Interviewer: The target is the transcription elongation factor GreA/GreB C-terminal domain-containing protein from Oxalicibacterium.

Target sequence: MKNQRYLAQHDAATLYQLAEQRLRLDGADIDAAEQLSDIVATANRLQPTTRRKNTVALYASVSYASMLSGQAACITLVPPHEADGAAGKVSVLTPIGLALIGRCCDTTVDVHLPSGRIEKIRILEVRNDANLCRDSMA

Starting nanobody sequence: QVQLQESGGGLVQAGGSLRLSCAGSGRTSSILFSAWFRQAPGKEREFVSSIYMPRDTTVYRDSVKGRFTIARDNAANAVYLQMNSLKPEDTAVYYCAAPFLYGEYPYWGQGTQVTVSS

Folding the sequences together gives this model.
């Protein structure tokens, strides 16, 4: 149960294409793209008729909290080109995005920060059908 | 556009109890998390507890787990921190805070002093 990820087939295909595109560009996020490629390669595939509403997909709204620092947020995971911090839209290629993608609600996951520190977070809620962070923008 | 106001601090003997309250005003219906932090003289501000209000899921720093309880007061649009079995090392200014962006807390109260005498 620990460290497992679950992706629907179409999400896995989209994430694979994102990772492949970034690897070709040889940009600043090449390490993140390699991590995403590995995540997609090892994730369990959800059957076409099975949906797990409590797993983090692209465009999911995710509420989480750090068990140590108190960092807490509600974010929407998006492709890098759609990132918008003011709207709570966070790229899947960020440390938090990579930690969350494919993970289940009510699990604790590790975020590997650029500083080298590891932050443990708990996923408190996943919503794949609504942006529960929208109203926080005033 | 959120304003937070702490209350309930004071002086208490070791082993005693206090209840802190954090009242919100402004666009408080959009706040999904509330957290308590504290700062003792000469130390950095540290996390104490948080609550994810849609599901009432709580998180505590280890040193307060079992002694402190965070909960919301639905009727008062407030969050409280019940502090039991207080120790001198709990002496600090306590702040309530709410996040806006991931990993950031732009909304802070002014703080309330808690002093625990031995």
């Amino acid at each position: 149960m620990k460290n497992q990820r679950y992706l629907a087939q179409h999400d896995a295909a989209t994430l694979y294409q994102l990772a492949e595109q970034r690897l070709r560009l040889d940009g600043a996020d090449i390490d993140a793209a390699e991590q995403l490629s590995d995540i997609v390669a090892t994730a369990n595939r959800l059957q076409p008729t099975t949906r797990r509403k409590n797993t983090v997909a692209l465009y999911a709204s995710v509420s989480y909290a750090s068990m140590l620092s108190g960092q807490a947020a509600c974010i929407t995971l998006v492709p890098p080109h759609e990132a918008d911090g003011a709207a709570g839209k966070v790229s899947v290629l960020t440390p938090i995005g990579l930690a969350l993608i494919g993970r289940c609600c009510d699990t604790t996951v590790d975020v590997h920060l650029p500083s080298g520190r590891i932050e443990k977070i708990r996923i408190l809620e996943v919503r794949n059908d609504a942006n529960l962070c929208r109203d926080s923008m005033a | 556009q959120v304003q937070l106001q702490e209350s309930g601090g004071g002086l208490v003997q070791a082993g005693g109890s206090l209840r802190l309250s954090c009242a919100g005003s402004g666009r408080t219906s959009s706040i999904l998390f509330s957290a308590w932090f504290r700062q003792a003289p000469g130390k950095e501000r540290e996390f104490v507890s948080s609550i994810y209000m849609p599901r009432d899921t709580t998180v505590y720093r280890d040193s307060v787990k079992g002694r402190f309880t965070i909960a919301r007061d639905n009727a008062a649009n407030a969050v409280y921190l019940q502090m039991n079995s207080l120790k001198p090392e709990d002496t600090a200014v306590y702040y309530c805070a709410a996040p806006f962006l991931y990993g950031e807390y732009p909304y802070w109260g002014q703080g309330t002093q808690v002093t625990v005498s031995s």

Designer: All structures and binding effects here are computed, not measured.

Interviewer: What does L to K at position 101, in the nanobody's CDR3, do?

Designer: It is predicted to strengthen binding, and this design becomes the parent sequence. Leucine only grazes target A73, whereas lysine forms a salt bridge with target D135. That charge pairing may explain the gain, along with new hydrogen bonds from binder S30 to target S136 and from the binder's T58 backbone to target R122.

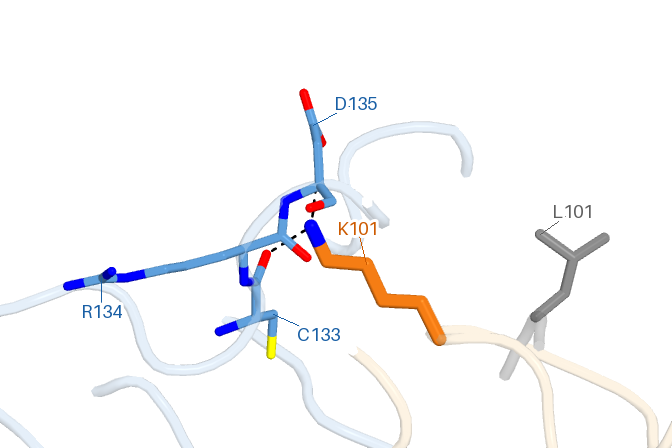
L to K at position 101, with the old binder overlaid on the new pose, the old side chain gray, the new orange, and target C133, R134 and D135 blue. Here and below, any dashes link polar atoms that lie close in one sampled model; some don't hold up in repeat predictions, and the text doesn't count them.

Interviewer: What about Y to A at position 52 with Y to W at position 105?

Designer: Predicted binding is greatly reduced, so the parent stays. In CDR2, Y52 hydrogen-bonds to target S63 and E125 and rests against L124, while CDR3's Y105 hydrogen-bonds to the target's G70 backbone. Both hydroxyls disappear, but the design has no reliable pose, and neither mutation can be blamed alone.

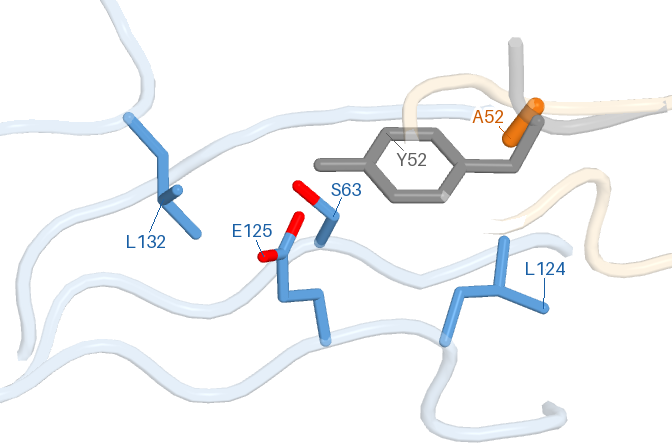
Y to A at position 52, overlaid on the earlier pose, with target S63, L124 and E125.

Interviewer: And E to G at position 104?

Designer: Predicted binding is essentially unchanged, and the mutation is not kept. This CDR3 glutamate has no stable target contact, and glycine merely brushes target Q71 and A72, so there seems little to lose.

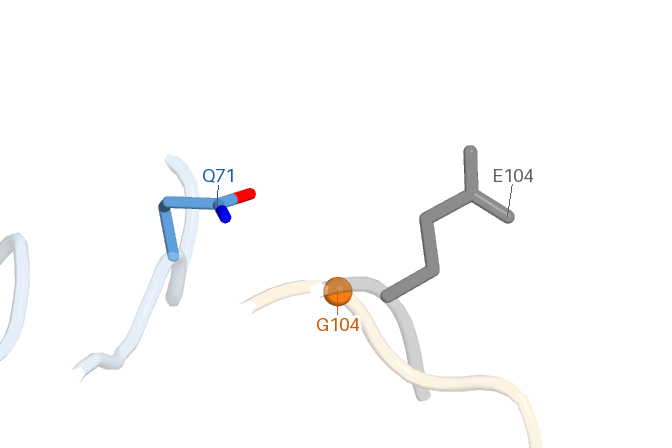
E to G at position 104, with target Q71.

Interviewer: How does T to W at position 57 fare with Y to L at position 105?

Designer: The design ranks far worse and is dropped. CDR2's small T57 sits against target L124, where tryptophan may be too bulky, and leucine cannot make tyrosine's hydrogen bond to target G70. Without a dependable pose, both explanations are tentative.

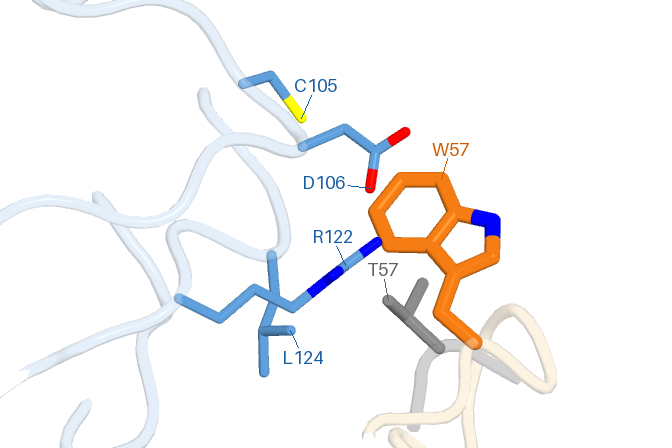
T to W at position 57, with target C105, D106, R122 and L124.

Interviewer: What of F to V at position 33 plus F to E at position 100?

Designer: The pair is predicted to be advantageous and gives the new parent sequence. In CDR1, F33 lies against target Y64, A72, A73 and L124, while valine only skims A72. Neither residue at CDR3 position 100 makes a lasting contact. The nanobody shifts: its T57 hydrogen-bonds to target D106 and its Y102 meets target S63 and A72, while its S30 and Y52 lose hydrogen bonds to target S136 and S63, respectively. The smaller valine may permit a better fit, though its effect is not isolated.

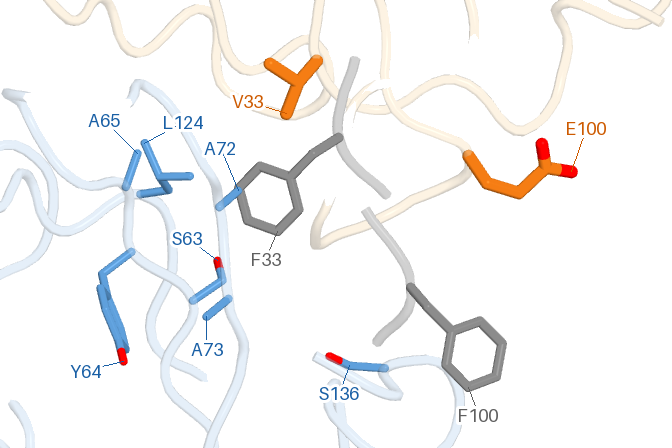
F to V at position 33 and F to E at position 100, with target Y64, A72, A73, L124 and S136.

Interviewer: Suppose we take E to L at position 100 and K to N at position 101?

Designer: That scores below the parent, which stays. Neither original residue holds the target steadily in this parent; leucine adds no contact, and asparagine just grazes target A72. The pose moves, bringing framework F37 onto target M67, L68 and G70 as framework F47 leaves target L68, S69 and G70. That may be a poor exchange.

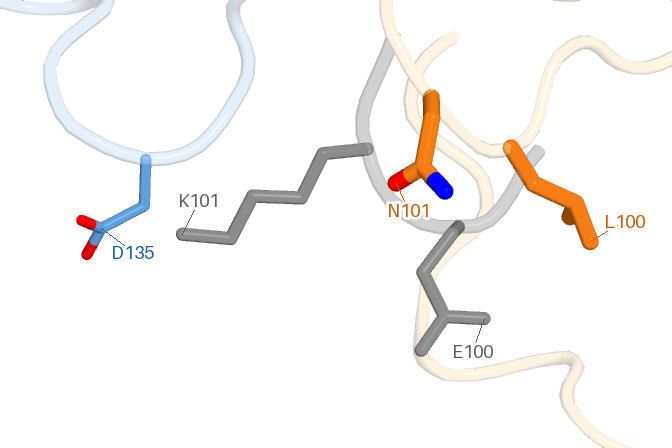
K to N at position 101 and E to L at position 100, with target D135.

Interviewer: What happens with E to P at position 104 and Y to F at position 105?

Designer: They are predicted to weaken binding sharply and are discarded. Phenylalanine still lies against target G70 and Q71 but lacks the hydroxyl that bonds to the G70 backbone. That loss is a plausible cause, although proline, which brushes target Q71 as glutamate does, could also strain the loop.

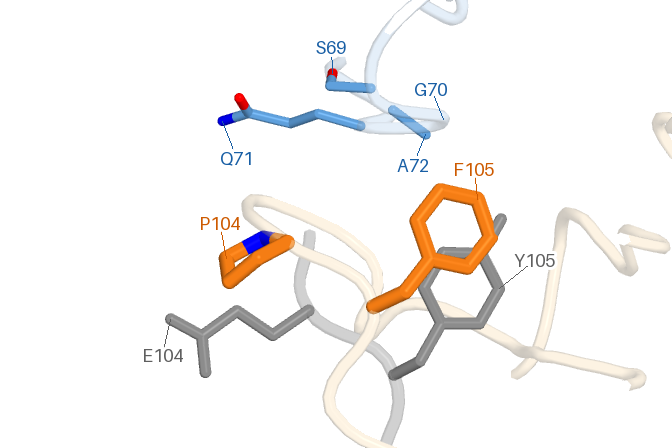
Y to F at position 105 and E to P at position 104, with target G70 and Q71.

Interviewer: And V to F at position 33 with K to N at position 101?

Designer: Predicted binding is reduced, so neither is kept. Phenylalanine regains its old contacts and binder Y52 bonds to target S63 again, but binder T57 loses its bond to target D106, and binder Y102 leaves target S63 and A72. This fits the idea that bulk at 33 hinders the newer arrangement. Asparagine makes no stable contact, yet could also contribute.

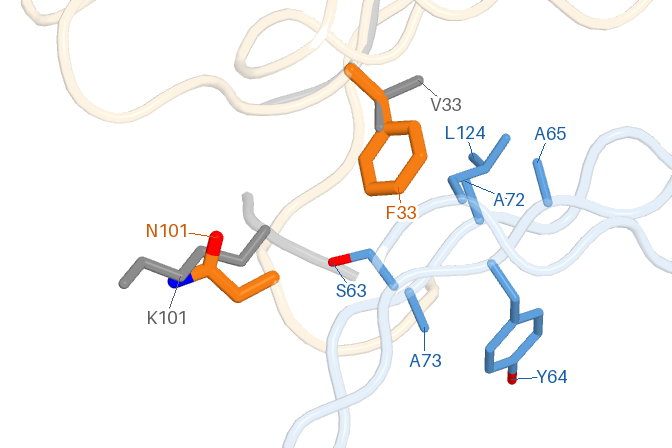
V to F at position 33 and K to N at position 101, with the old binder overlaid on the new pose, beside target Y64, A72, A73 and L124.

Interviewer: How about D to G at position 56 and P to T at position 99?

Designer: Predicted binding is improved, and both enter the parent sequence. These positions, in CDR2 and CDR3, have no persistent target contact before or after, and binder Y105 stops leaning on target Q71. The contacts do not explain the gain; altered loop flexibility is one possibility.

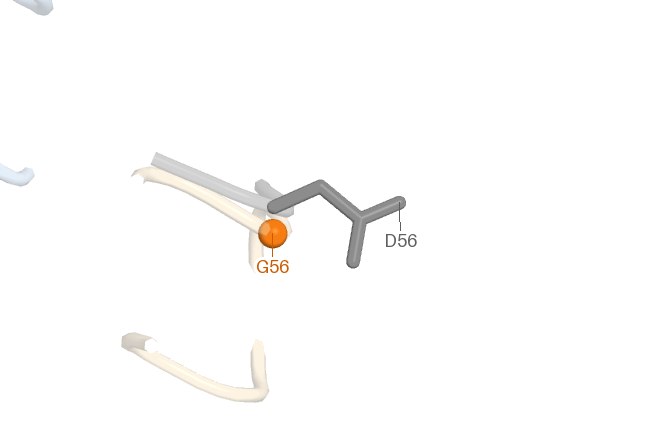
D to G at position 56, with no target residue near enough to draw.

Interviewer: What comes of L to I at position 32 with E to D at position 104?

Designer: They are predicted to be tolerated, ranking about level, and the parent stays. Aspartate gains a hydrogen bond to target Q71, while isoleucine in CDR1 gives up leucine's contact with target S136. The effects may cancel, or both may be small.

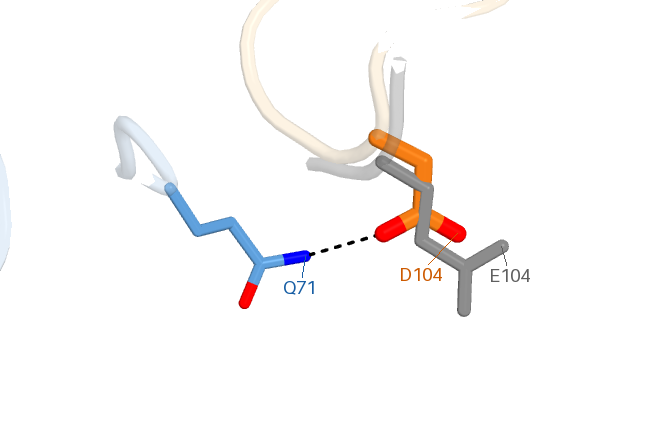
E to D at position 104, with target Q71.

Interviewer: And E to G at position 100 with Y to K at position 102?

Designer: This design ranks worse and is set aside. CDR3's Y102 spreads across target S63, A72, A73, C74 and S136. Lysine keeps A72 through C74 and hydrogen-bonds to target S63 and the L132 backbone, but binder positions 32, 100 and 102 all lose touch with target S136. A broad ring may suit this surface better, or glycine may loosen the loop.

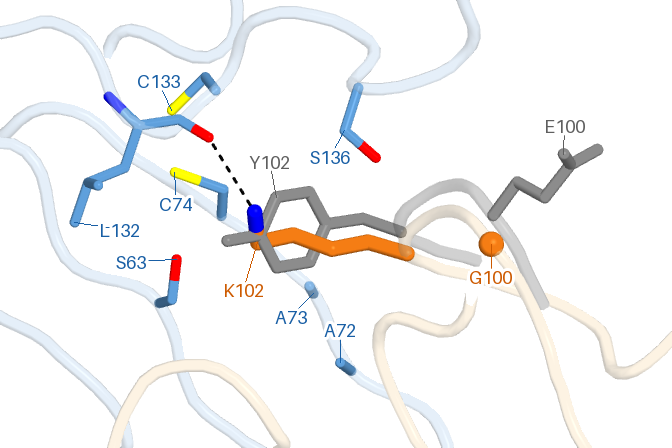
Y to K at position 102 and E to G at position 100, with target S63, A72, C74, L132 and S136.

Interviewer: What does V to E at position 59 do alone?

Designer: It is predicted to be very damaging, so valine stays. This CDR2 residue nestles against target M67 and R122. Glutamate keeps both and adds a salt bridge to R122, yet binder F47 loses target M67 and L68, and binder L32 loses target S136. Placing a charge beside methionine may cost more than the bridge returns.

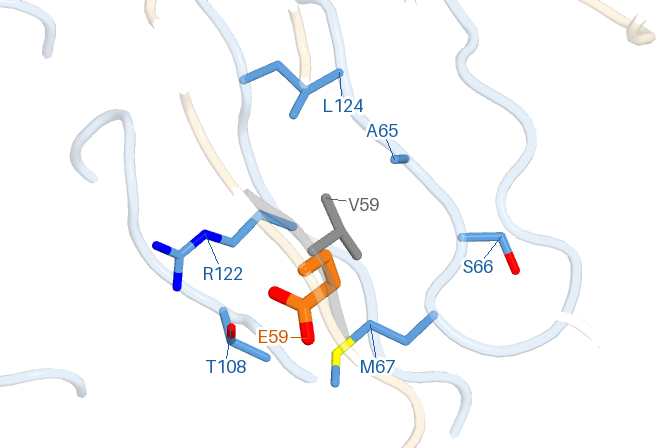
V to E at position 59, with target M67, R122 and L124.

Interviewer: What about E to L at position 100 with K to S at position 101?

Designer: Predicted binding is about the same, and the parent is retained. Light touches from binder E100 and K101 around target S136 vanish, as does binder L32's contact there. That suggests these contacts with the target's helix contribute little in this parent.

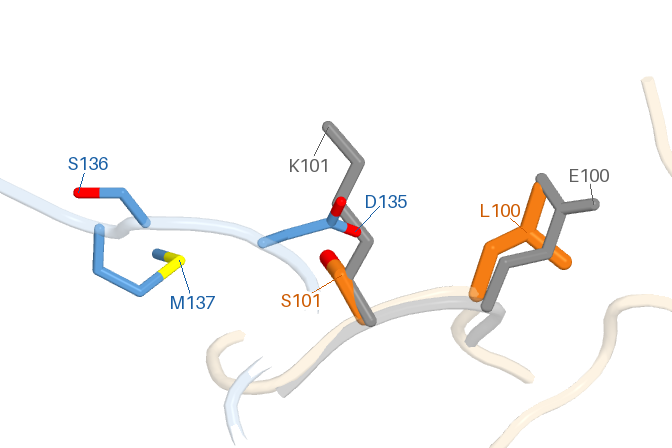
K to S at position 101 and E to L at position 100, with target D135, S136 and M137.

Interviewer: And Y to T at position 105?

Designer: It scores far below the parent and is not kept. Threonine only grazes target Q71, losing tyrosine's packing and hydrogen bond at target G70. The nanobody repositions, and its F47 leaves target L68 and S69. A new salt bridge from binder R55 to target E125 and a hydrogen bond from binder T99 to target G70 apparently cannot compensate. This lone mutation shows that the predictions depend on tyrosine here, probably for its reach and hydroxyl.

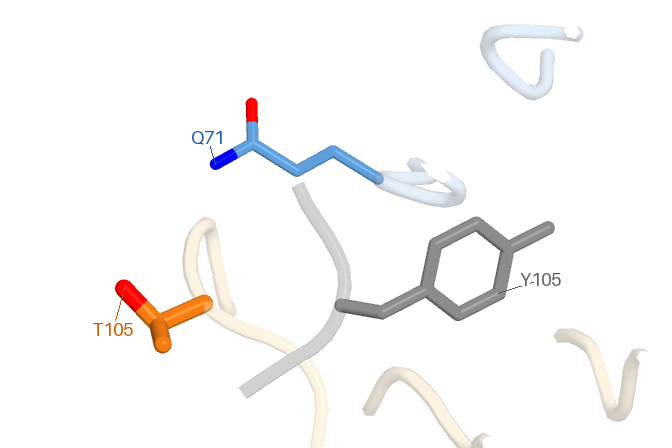
Y to T at position 105, with the old binder overlaid on the new pose, beside target Q71.

Interviewer: How does V to Y at position 59 fare?

Designer: It ranks far worse, leaving the parent in place. Tyrosine keeps target M67 and R122, reaches A65, G70 and L124, and hydrogen-bonds to the G70 backbone. But as with glutamate, binder F47 loses target M67 and L68, and binder L32 loses target S136. Both replacements are larger than valine, so crowding may disturb the neighboring framework contact.

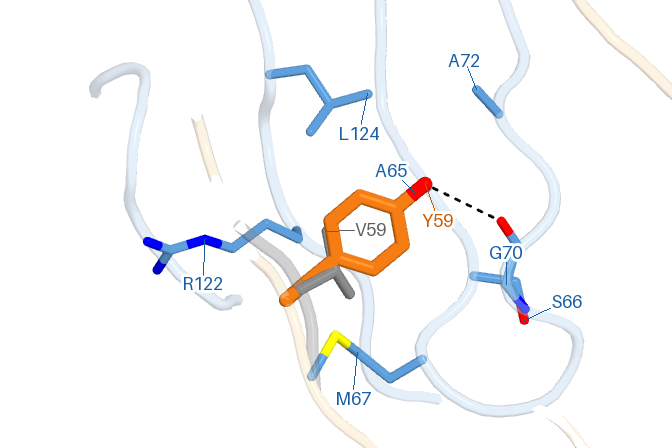
V to Y at position 59, with target A65, M67, G70, R122 and L124.

Interviewer: Which design is best overall?

Designer: The one carrying F to V at position 33, D to G at position 56, P to T at position 99, F to E at position 100 and L to K at position 101. It ranks far better than the start, with a confidently predicted interface.

Final sequence: QVQLQESGGGLVQAGGSLRLSCAGSGRTSSILVSAWFRQAPGKEREFVSSIYMPRGTTVYRDSVKGRFTIARDNAANAVYLQMNSLKPEDTAVYYCAATEKYGEYPYWGQGTQVTVSS

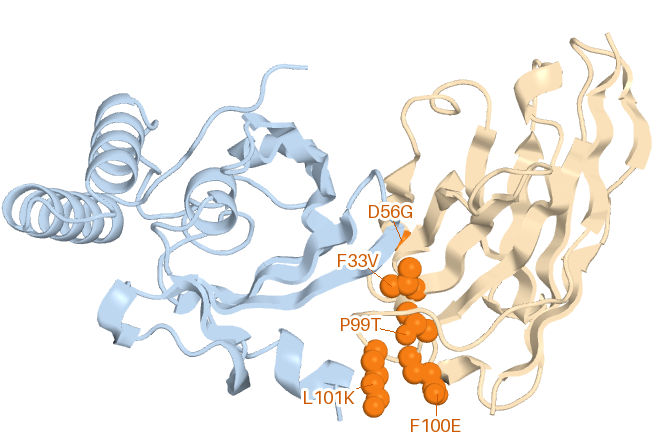
The final complex, with the target pale blue, the binder pale orange and side chains differing from the start as orange spheres.

Interviewer: What does this target want from a binder?

Designer: The predictions favor a close fit around the target's M67 to G70 stretch: tyrosine at binder position 105 to bond to the G70 backbone, a compact nonpolar valine at 59, and framework F47 lying undisturbed alongside.

In the favored pose, binder Y52 hydrogen-bonds to target E125, binder R55 and the small, polar T57 engage target D106, and binder D62 pairs with target K120. The backbones of binder T58 and G103 bond to target R122 and A72, respectively. Paired mutations also suggest a small residue at binder position 33 and an aromatic one at 102, while 100, 101 and 104 accept some substitutions.

Avoid replacing binder Y105 or putting bulk or charge at 59, and be wary of asparagine at 101 and proline at 104, though neither is tested alone. An added salt bridge or hydrogen bond need not improve predicted binding when existing packing is lost.